Researcher: What is the target, and where on it does the binder sit?

Modeller: It is an archaeal acylphosphatase, and the site is a largely helical surface mixing hydrophobic and charged side chains. All structures and binding outcomes here come from computational prediction, not measurement.

Researcher: The target sequence is: MQIRAIAIVHGKVQGVGFRAATRALALDLGVKGYVENLSDGTVRVVAEAEEDIMENFLKCIEARELFGKNIVSKMDVTRENATGEFNDFSILR

The starting binder, a nanobody of 117 residues, is: QVQLVESGGGLVQPGGSLRLSCAASRSISSYTTVGWYRQAPGKERESVASHIGRSYKYYADSVKGRFTISRDNAKNTVYLQMNSLKPEDTAVYYCTTFDLRRGAFSWGQGTQVTVSS

Predicted complex (target, then binder):
Amino acid sequence: MQIRAIAIVHGKVQGVGFRAATRALALDLGVKGYVENLSDGTVRVVAEAEEDIMENFLKCIEARELFGKNIVSKMDVTRENATGEFNDFSILR
Amino acid sequence: QVQLVESGGGLVQPGGSLRLSCAASRSISSYTTVGWYRQAPGKERESVASHIGRSYKYYADSVKGRFTISRDNAKNTVYLQMNSLKPEDTAVYYCTTFDLRRGAFSWGQGTQVTVSS
């Protein structure tokens, strides 16, 4: 079952390669959506995928062991029904 | 569950090189994300290098240009080539993996690297 996740990612997540790493992971998993910096210093990830793929994706982007420097301090995730509107995974600015 | 065993640590002079190896107990797929982190006494652990999925490599600013992560999936082994070593690189180095398809992390026991005259 396809779901949408909206994650607000907190920490030292801007200007450190986090968005690029998130896109690379999404492309490898077939996750659709986008990632963008927000003006408050957080990063928003909007993703659509099958539920099990989504949970692995979210677990990986939160992992400090893989992104270094304690970059992610927490994620606030909202889950909802997927719309199917995305064809790729983009970095928005 | 994948078991990881690090090796290749040791004592080395400043400016020297070491190659760390991380042997996995079973096949590492191209979708497995791999990384190295380190912890020095009295400091927080830090990620040093990661190979995220098939295409993206991350390096901490303190090691960029000096360290290279690589993997040999045929040997189920992940490597960290460390060049131009400095005393500040002294730490225990740990290998990690995350299997993207299974959603599972694995960690090694660590290998000591000491950079000293």
């Amino acid at each position: 079952m396809q779901i949408r996740a909206i994650a607000i990612v907190h920490g030292k997540v801007q200007g450190v390669g986090f968005r690029a790493a998130t896109r690379a992971l999404a492309l490898d998993l077939g996750v659709k959506g986008y990632v963008e910096n927000l003006s408050d210093g957080t990063v928003r990830v909007v993703a659509e995928a099958e539920e099990d793929i989504m949970e692995n994706f979210l677990k990986c982007i939160e992992a400090r062991e893989l992104f270094g420097k304690n970059i992610v301090s927490k994620m606030d995730v909202t889950r909802e029904n997927a719309t199917g509107e995305f064809n790729d995974f983009s970095i928005l600015r | 569950q994948v078991q990881l065993v690090e090796s290749g640590g040791g004592l080395v002079q400043p400016g020297g090189s070491l190659r760390l190896s991380c042997a996995a107990s079973r096949s590492i797929s191209s979708y497995t994300t791999v990384g190295w982190y380190r912890q020095a006494p009295g400091k927080e652990r830090e990620s040093v290098a990661s190979h995220i999925g098939r295409s993206y490599k991350y390096y901490a600013d303190s090691v960029k240009g000096r360290f290279t992560i690589s993997r040999d999936n045929a040997k189920n082994t992940v490597y960290l080539q460390m060049n131009s070593l400095k005393p500040e690189d002294t730490a225990v180095y740990y290998c990690t993996t995350f299997d993207l398809r299974r959603g599972a992390f694995s960690w090694g026991q660590g290998t000591q690297v000491t950079v000293s005259s």

Numbering runs sequentially along each chain, without an antibody scheme. How do they meet?

Modeller: The binder's CDR2 lies against target Ala20, Ala21, Ala24, Asp28 and the stretch from Leu66 to Gly68. CDR3 reaches target Leu25, Leu29, Asn56, Lys59, Cys60, Ala63 and Leu66, while CDR1 meets Asp28. Each variant is compared with the parent sequence, meaning the best design so far.

Researcher: What do the binder replacements Tyr58Asn and Arg102Ser do together?

Modeller: They are predicted to destabilize the complex severely, leaving no reliable binding mode. In the parent, Tyr58 of CDR2 rests against target Phe67 and Gly68, while Arg102 of CDR3 only grazes target Asn56. Losing the aromatic ring seems the likelier cause, but the pair cannot be separated.

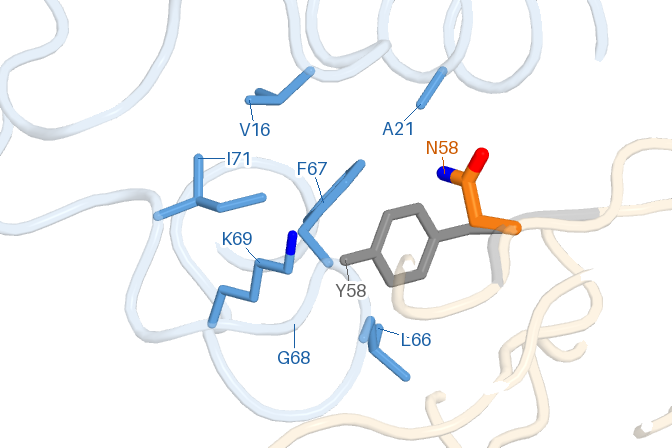
Tyr58Asn is laid onto the parent's pose near target Phe67 and Gly68, with the old side chain gray, the new one orange and target residues blue. In every panel, a dashed line is a polar contact in that particular model; the text follows the consensus of the predictions, so the two can differ.

Researcher: What about Ile52Leu with Phe105Asp?

Modeller: This pair is predicted to diminish binding sharply, and no dependable pose emerges. Ile52 in CDR2 lightly touches a mostly hydrophobic patch including target Leu25 and Leu66. Phe105 in CDR3 lies against target Lys59, Ala63 and Leu66. Putting a small charged group in place of that ring is plausibly costly, though the leucine may contribute.

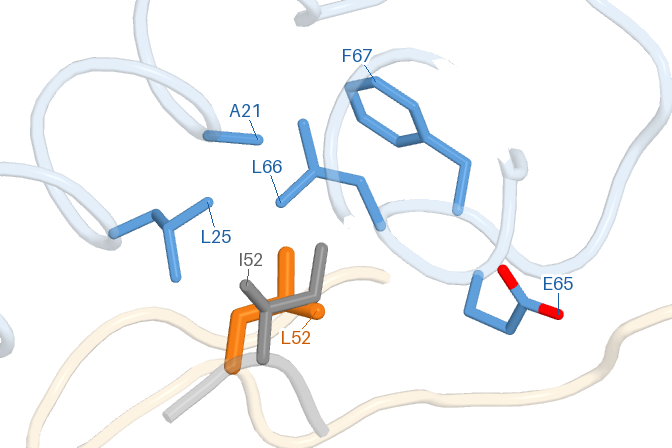
Ile52Leu is shown with target Ala21, Leu25, Leu66 and Phe67.

Researcher: How does Thr32Pro in CDR1 fare?

Modeller: The modelled interface improves, and this becomes the parent sequence. Thr32 has no consistent target contact, whereas proline nestles against target Leu25 and Leu29. Its nonpolar ring suits those leucines and may also stiffen the loop.

The pose shifts too. Binder Tyr37 gains a hydrogen bond to the backbone of target Glu65, binder Trp107 meets that same glutamate, and binder Leu100 trades contact with target Leu25 for Asn56. Binder Tyr31 loses its packing against target Asp28, and binder Arg54 loses its backbone hydrogen bond there.

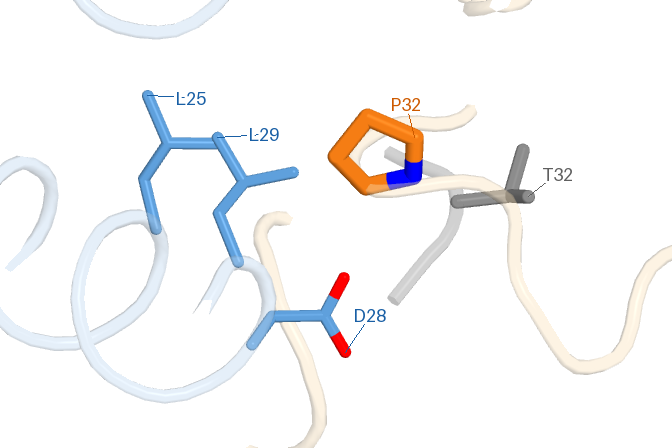
Thr32Pro is shown with target Leu25, Asp28 and Leu29, the old binder laid onto the new pose.

Researcher: And Leu100Ser in CDR3?

Modeller: Binding is predicted to diminish greatly, with no credible placement of the nanobody. The parent's Leu100 leans on target Asn56. Serine is much shorter and polar, so it probably cannot supply the same packing surface.

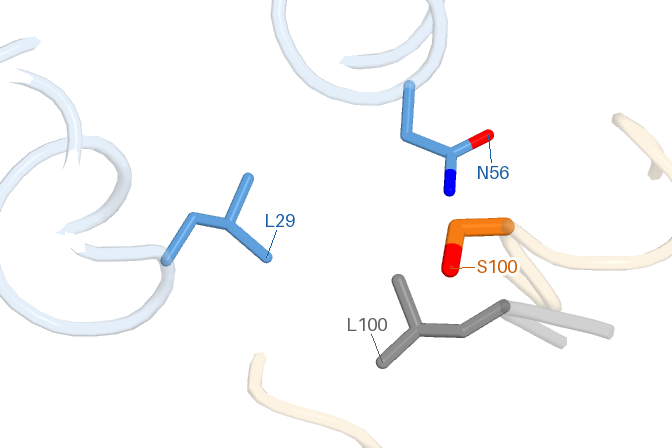
Leu100Ser is overlaid on the parent's pose beside target Leu29 and Asn56.

Researcher: What happens with Phe98His, also in CDR3?

Modeller: The modelled interface deteriorates drastically, and the binding mode becomes uncertain. Phe98 sits against target Asn56, Lys59 and Cys60. Histidine keeps a ring, but a smaller, more polar one, which suggests that this spot needs hydrophobic bulk.

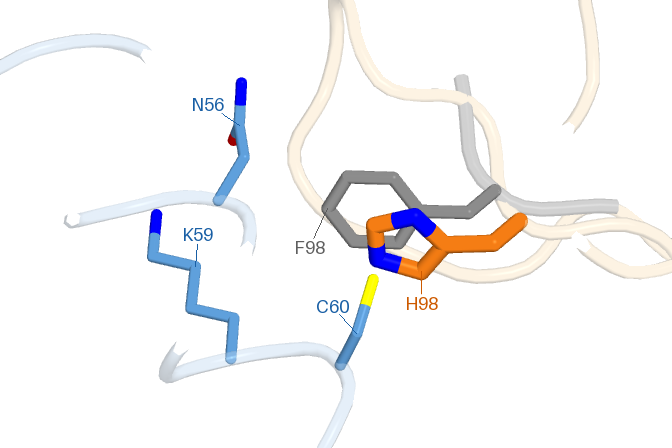
Phe98His appears with target Asn56, Lys59 and Cys60.

Researcher: What does Gly53Phe do in CDR2?

Modeller: It is predicted to destabilize the complex strongly, and no trustworthy pose remains. Gly53 just brushes target Ala24 and Asp28. There may be no room for a ring so near the helix, or the loop may need a backbone shape that glycine adopts easily.

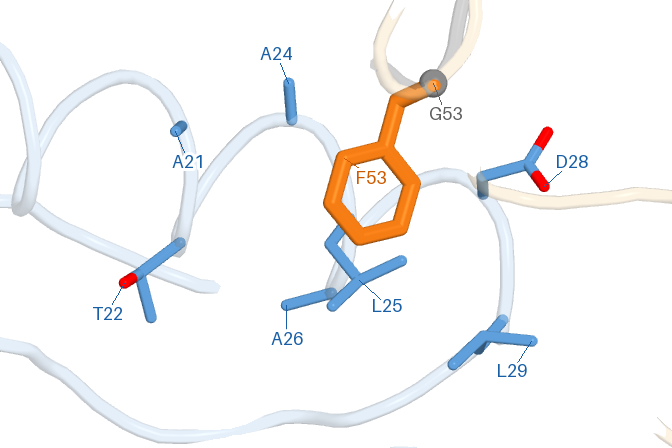
Gly53Phe is placed on the parent's pose by target Ala24, Leu25 and Asp28.

Researcher: How about Ser50Phe with Arg54Asn, both in CDR2?

Modeller: Together they are predicted to diminish binding. Ser50 hydrogen-bonds to the backbone of target Leu66; phenylalanine cannot, and only skims target Glu65. Binder position 54 stays in faint contact with target Asp28 either way.

Binder Arg45 gains a salt bridge to target Glu65 and binder Ser47 a hydrogen bond to the target's Phe67 backbone, but binder Phe105 loses contact with Glu65. The gains apparently fall short, and neither replacement can be blamed alone.

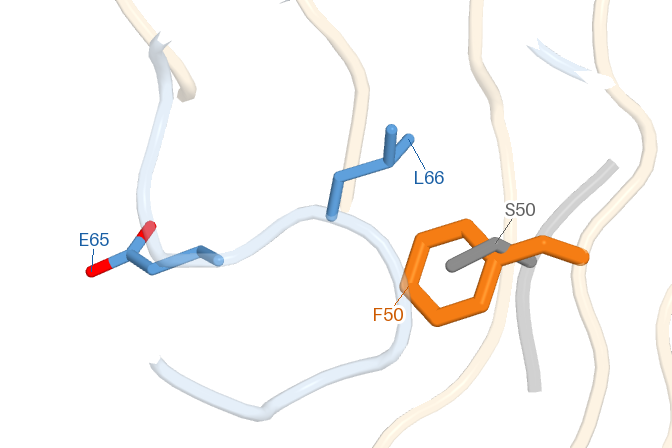
Ser50Phe is drawn beside target Glu65 and Leu66.

Researcher: What is the outcome for Phe98Thr?

Modeller: A large destabilization of the complex is predicted, without a settled pose. Threonine is probably too short and polar to cover target Asn56, Lys59 and Cys60 as phenylalanine does, consistent with the histidine result.

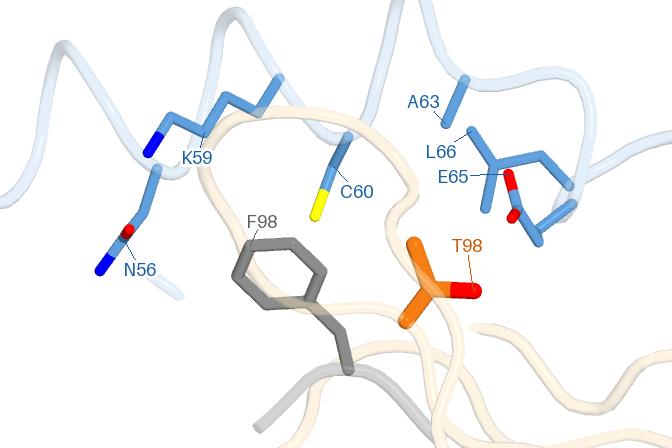
Phe98Thr is laid onto the parent's pose near target Asn56, Lys59 and Cys60.

Researcher: And Tyr56Val in CDR2?

Modeller: The modelled interface deteriorates badly, to the point that no pose can be trusted. Binder Tyr56 covers target Ala20 and Ala21 and hydrogen-bonds to the backbone of target Gly17. Alanines leave a flat surface that suits a broad ring, and valine offers neither that ring nor the hydroxyl.

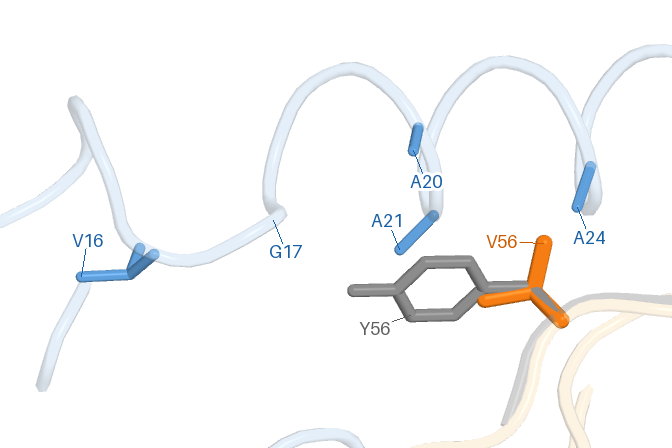
Tyr56Val is overlaid on the parent's pose with target Gly17, Ala20 and Ala21.

Researcher: What does Tyr31Met bring to CDR1?

Modeller: It is predicted to boost binding, so it joins Pro32 in the parent sequence. Tyrosine and methionine both make only marginal contact with target Asp28, and the contacts do not explain the gain.

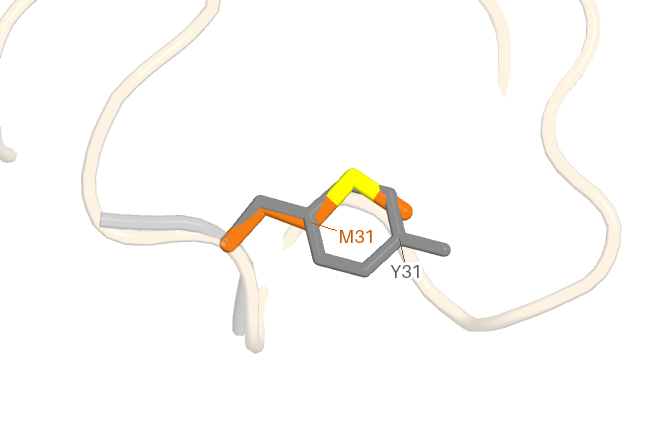
Tyr31Met is shown with no target residue close enough to be drawn.

Researcher: What follows from Tyr56Phe together with Phe105Tyr?

Modeller: The pair is predicted to destabilize the complex greatly. Binder Phe56 still covers target Ala20 and Ala21 and adds Ala24, while binder Tyr105 keeps the contacts with target Ala63 and Glu65. Packing therefore does not account for the loss. Removing one hydroxyl or adding the other may matter, but their effects are entangled.

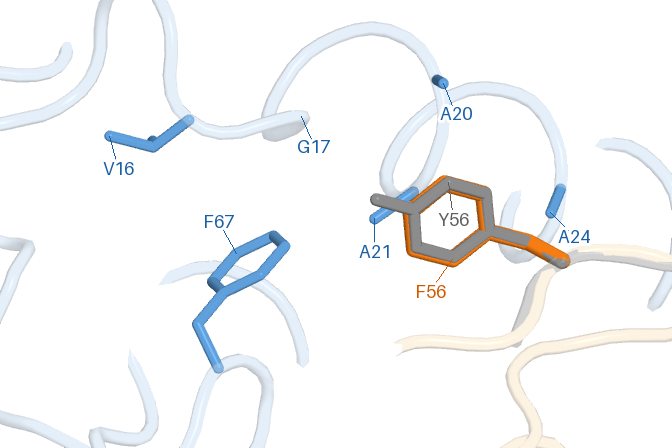
Tyr56Phe is drawn with target Gly17, Ala20, Ala21 and Ala24.

Researcher: How does Gly53Ile fare?

Modeller: Binding is predicted to diminish steeply, and the nanobody finds no convincing position. Where glycine fits close to target Ala24 and Asp28, a branched side chain could crowd the helix or strain the loop, as phenylalanine may.

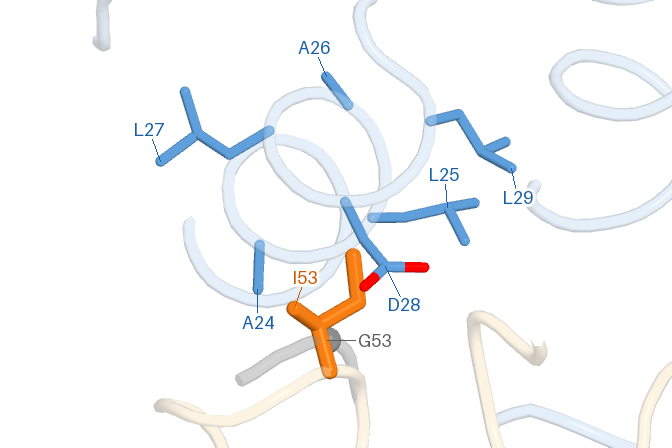
Gly53Ile is placed on the parent's pose near target Ala24, Leu25 and Asp28.

Researcher: What about Phe98Pro?

Modeller: The modelled interface deteriorates severely and has no reliable arrangement. Proline lacks phenylalanine's reach toward target Asn56, Lys59 and Cys60, and may distort CDR3. Taken with histidine and threonine, this points to a need for a large nonpolar side chain.

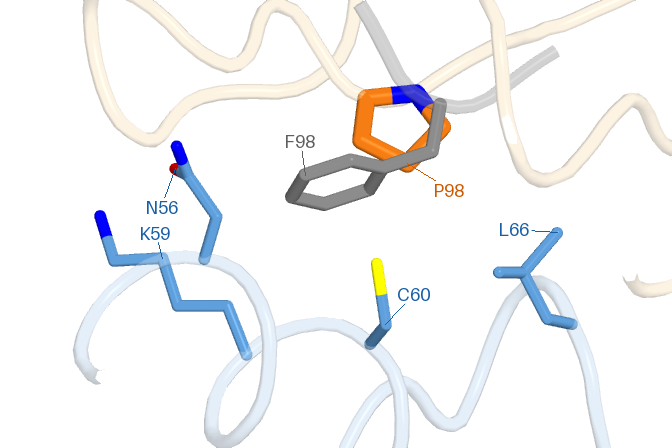
Phe98Pro is shown beside target Asn56, Lys59 and Cys60.

Researcher: And Pro32Gly?

Modeller: That is predicted to destabilize the complex substantially. Proline's snug contact with target Leu25 and Leu29 gives way to a glancing touch on Leu25 and Asp28. Binder Ile52 also loses target Leu25, and binder Tyr37 loses its hydrogen bond to the target's Gly68 backbone. Reduced packing and a looser loop could both contribute.

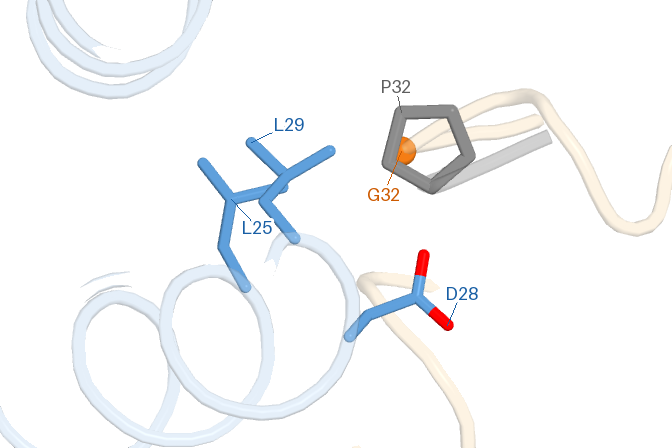
Pro32Gly appears with target Leu25, Asp28 and Leu29.

Researcher: What do Pro32Trp and Phe105Tyr do in combination?

Modeller: They are predicted to diminish binding drastically, leaving the pose unresolved. Tryptophan may be too large for proline's place against target Leu25 and Leu29. However, Phe105Tyr alters the ring facing target Ala63 and Glu65 and also features in the unfavorable pairing with Tyr56Phe, so it could be responsible.

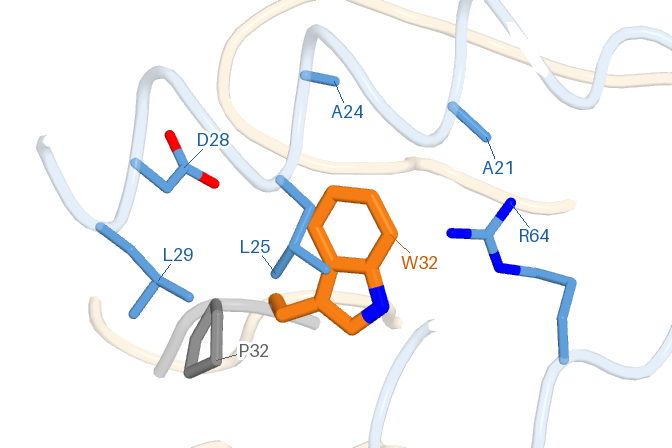
Pro32Trp is drawn with target Leu25, Asp28 and Leu29.

Researcher: How about Ser29Leu with Thr33Val, both in the binder's CDR1?

Modeller: These are predicted to stabilize the complex, and both enter the parent sequence. Binder position 29 has no lasting target contact before or after. Position 33 lightly touches target Leu25, Cys60 and Leu66 in both forms. Exchanging threonine's hydroxyl for a methyl may suit those nonpolar neighbors, but the contacts are unchanged and the credit cannot be divided.

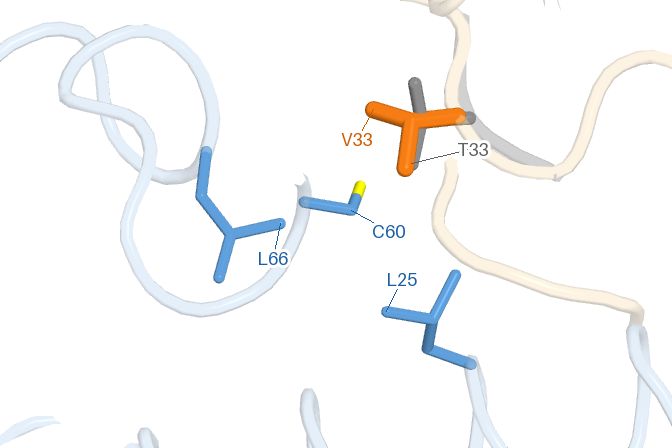
Thr33Val is shown with target Leu25, Cys60 and Leu66.

Researcher: What happens with Ile52Tyr and Tyr58Phe?

Modeller: The modelled interface deteriorates. Binder Tyr52 keeps isoleucine's contacts with target Ala21, Leu25 and Leu66, adding Phe67 and a hydrogen bond to the Leu66 backbone. Binder Phe58 stays against target Phe67, and binder Phe105 gains target Leu66.

Yet binder Pro32 loses target Leu25, and binder Tyr37 loses both its packing and its hydrogen bond at target Gly68. The larger residue at 52 may displace these neighbors, although the missing hydroxyl at 58 could also matter.

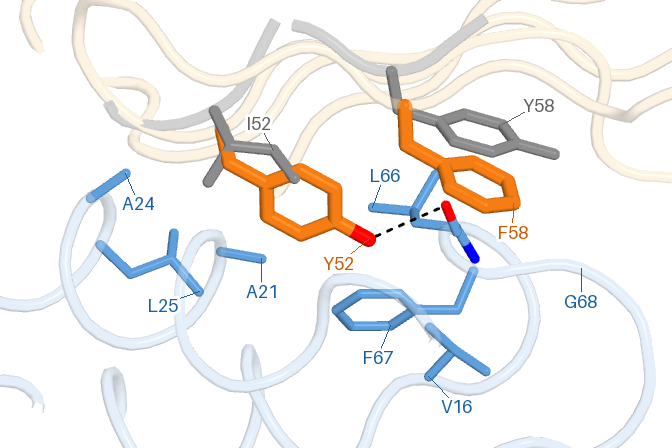
Ile52Tyr and Tyr58Phe are drawn with target Ala21, Leu25, Leu66 and Phe67.

Researcher: What does Pro32Ala do?

Modeller: It is predicted to diminish binding. Alanine holds on to target Leu29 but loses Leu25, despite a new hydrogen bond from binder Tyr37 to the backbone of target Arg64. The penalty is milder than glycine's, as one would expect if a methyl preserves part of proline's nonpolar contact.

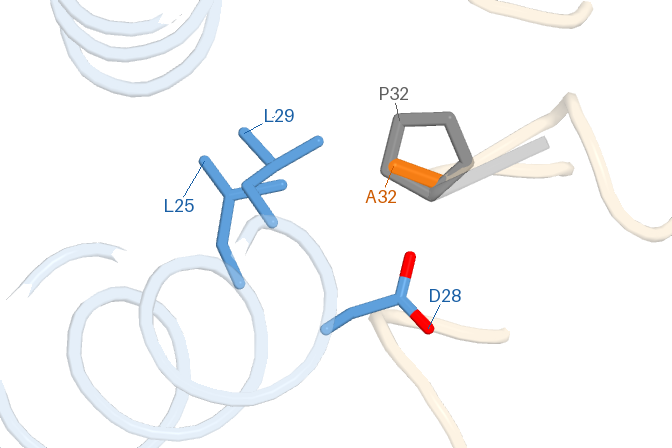
Pro32Ala is shown near target Leu25, Asp28 and Leu29.

Researcher: And Gly53Asp?

Modeller: The complex is predicted to be strongly destabilized. Unlike glycine, the aspartate presses against target Asp28, bringing negative charges together. Binder Tyr37 trades its contacts with target Gly68 for a hydrogen bond to the Arg64 backbone, and binder Tyr56 moves from target Ala24 toward Gly17. Repulsion probably contributes, but uncharged replacements also fare badly here, suggesting a shared problem of space or backbone shape.

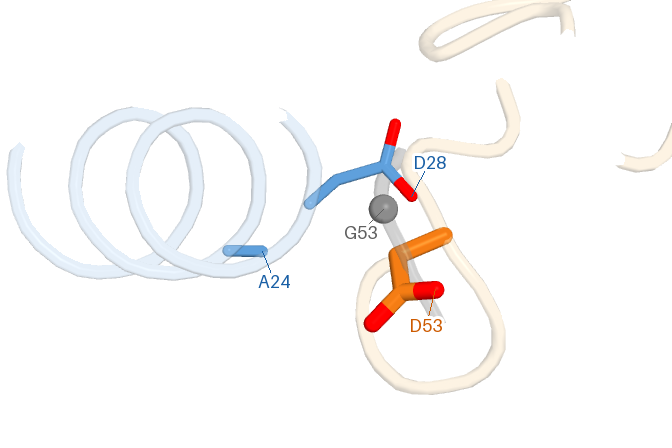
Gly53Asp is drawn beside target Ala24 and Asp28.

Researcher: Which design comes out best overall?

Modeller: The one carrying Ser29Leu, Tyr31Met, Thr32Pro and Thr33Val, all in CDR1. Its interface is modelled with confidence, and it is predicted to bind far better than the starting nanobody. Its sequence is: QVQLVESGGGLVQPGGSLRLSCAASRSILSMPVVGWYRQAPGKERESVASHIGRSYKYYADSVKGRFTISRDNAKNTVYLQMNSLKPEDTAVYYCTTFDLRRGAFSWGQGTQVTVSS

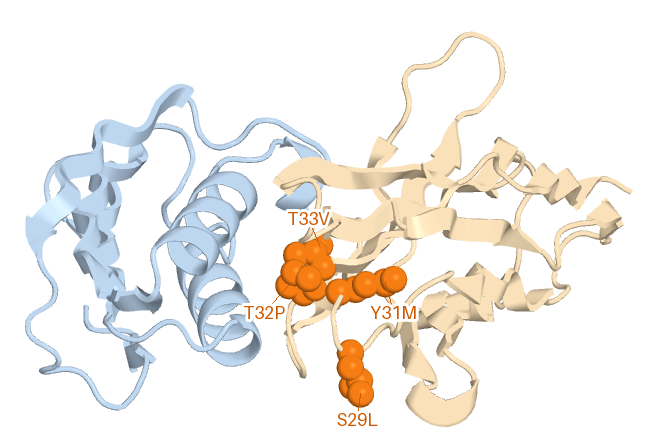
The whole final complex is shown with the target pale blue, the binder pale orange and the side chains that differ from the start as orange spheres.

Researcher: So what does this target want from a binder?

Modeller: The predictions favor closely fitted, mostly nonpolar side chains. At binder position 32, proline against target Leu25 and Leu29 does best. In CDR3, they favor the large hydrophobic Phe98 over target Asn56, Lys59 and Cys60, and Leu100 against target Leu29 and Asn56, with a backbone hydrogen bond to the latter. In CDR2, they favor Tyr56 across target Ala20, Ala21 and Ala24, and glycine at 53.

Binder Ile52 against target Ala21, Leu25 and Leu66, Tyr58 against target Phe67, and Phe105 against target Ala63 and Glu65 also look worth keeping, though that evidence comes from paired replacements. In the framework, Tyr37 hydrogen-bonds to the backbones of target Glu65 and Gly68, and Ser47 rests against Gly68. The predictions also favor Met31 and the pair of Leu29 and Val33 in the binder, for reasons the contacts leave open.

They argue against smaller or more polar residues at binder positions 98 and 100, losing the ring at 56, trimming Pro32, and adding a side chain at 53, whether bulky or negatively charged next to target Asp28.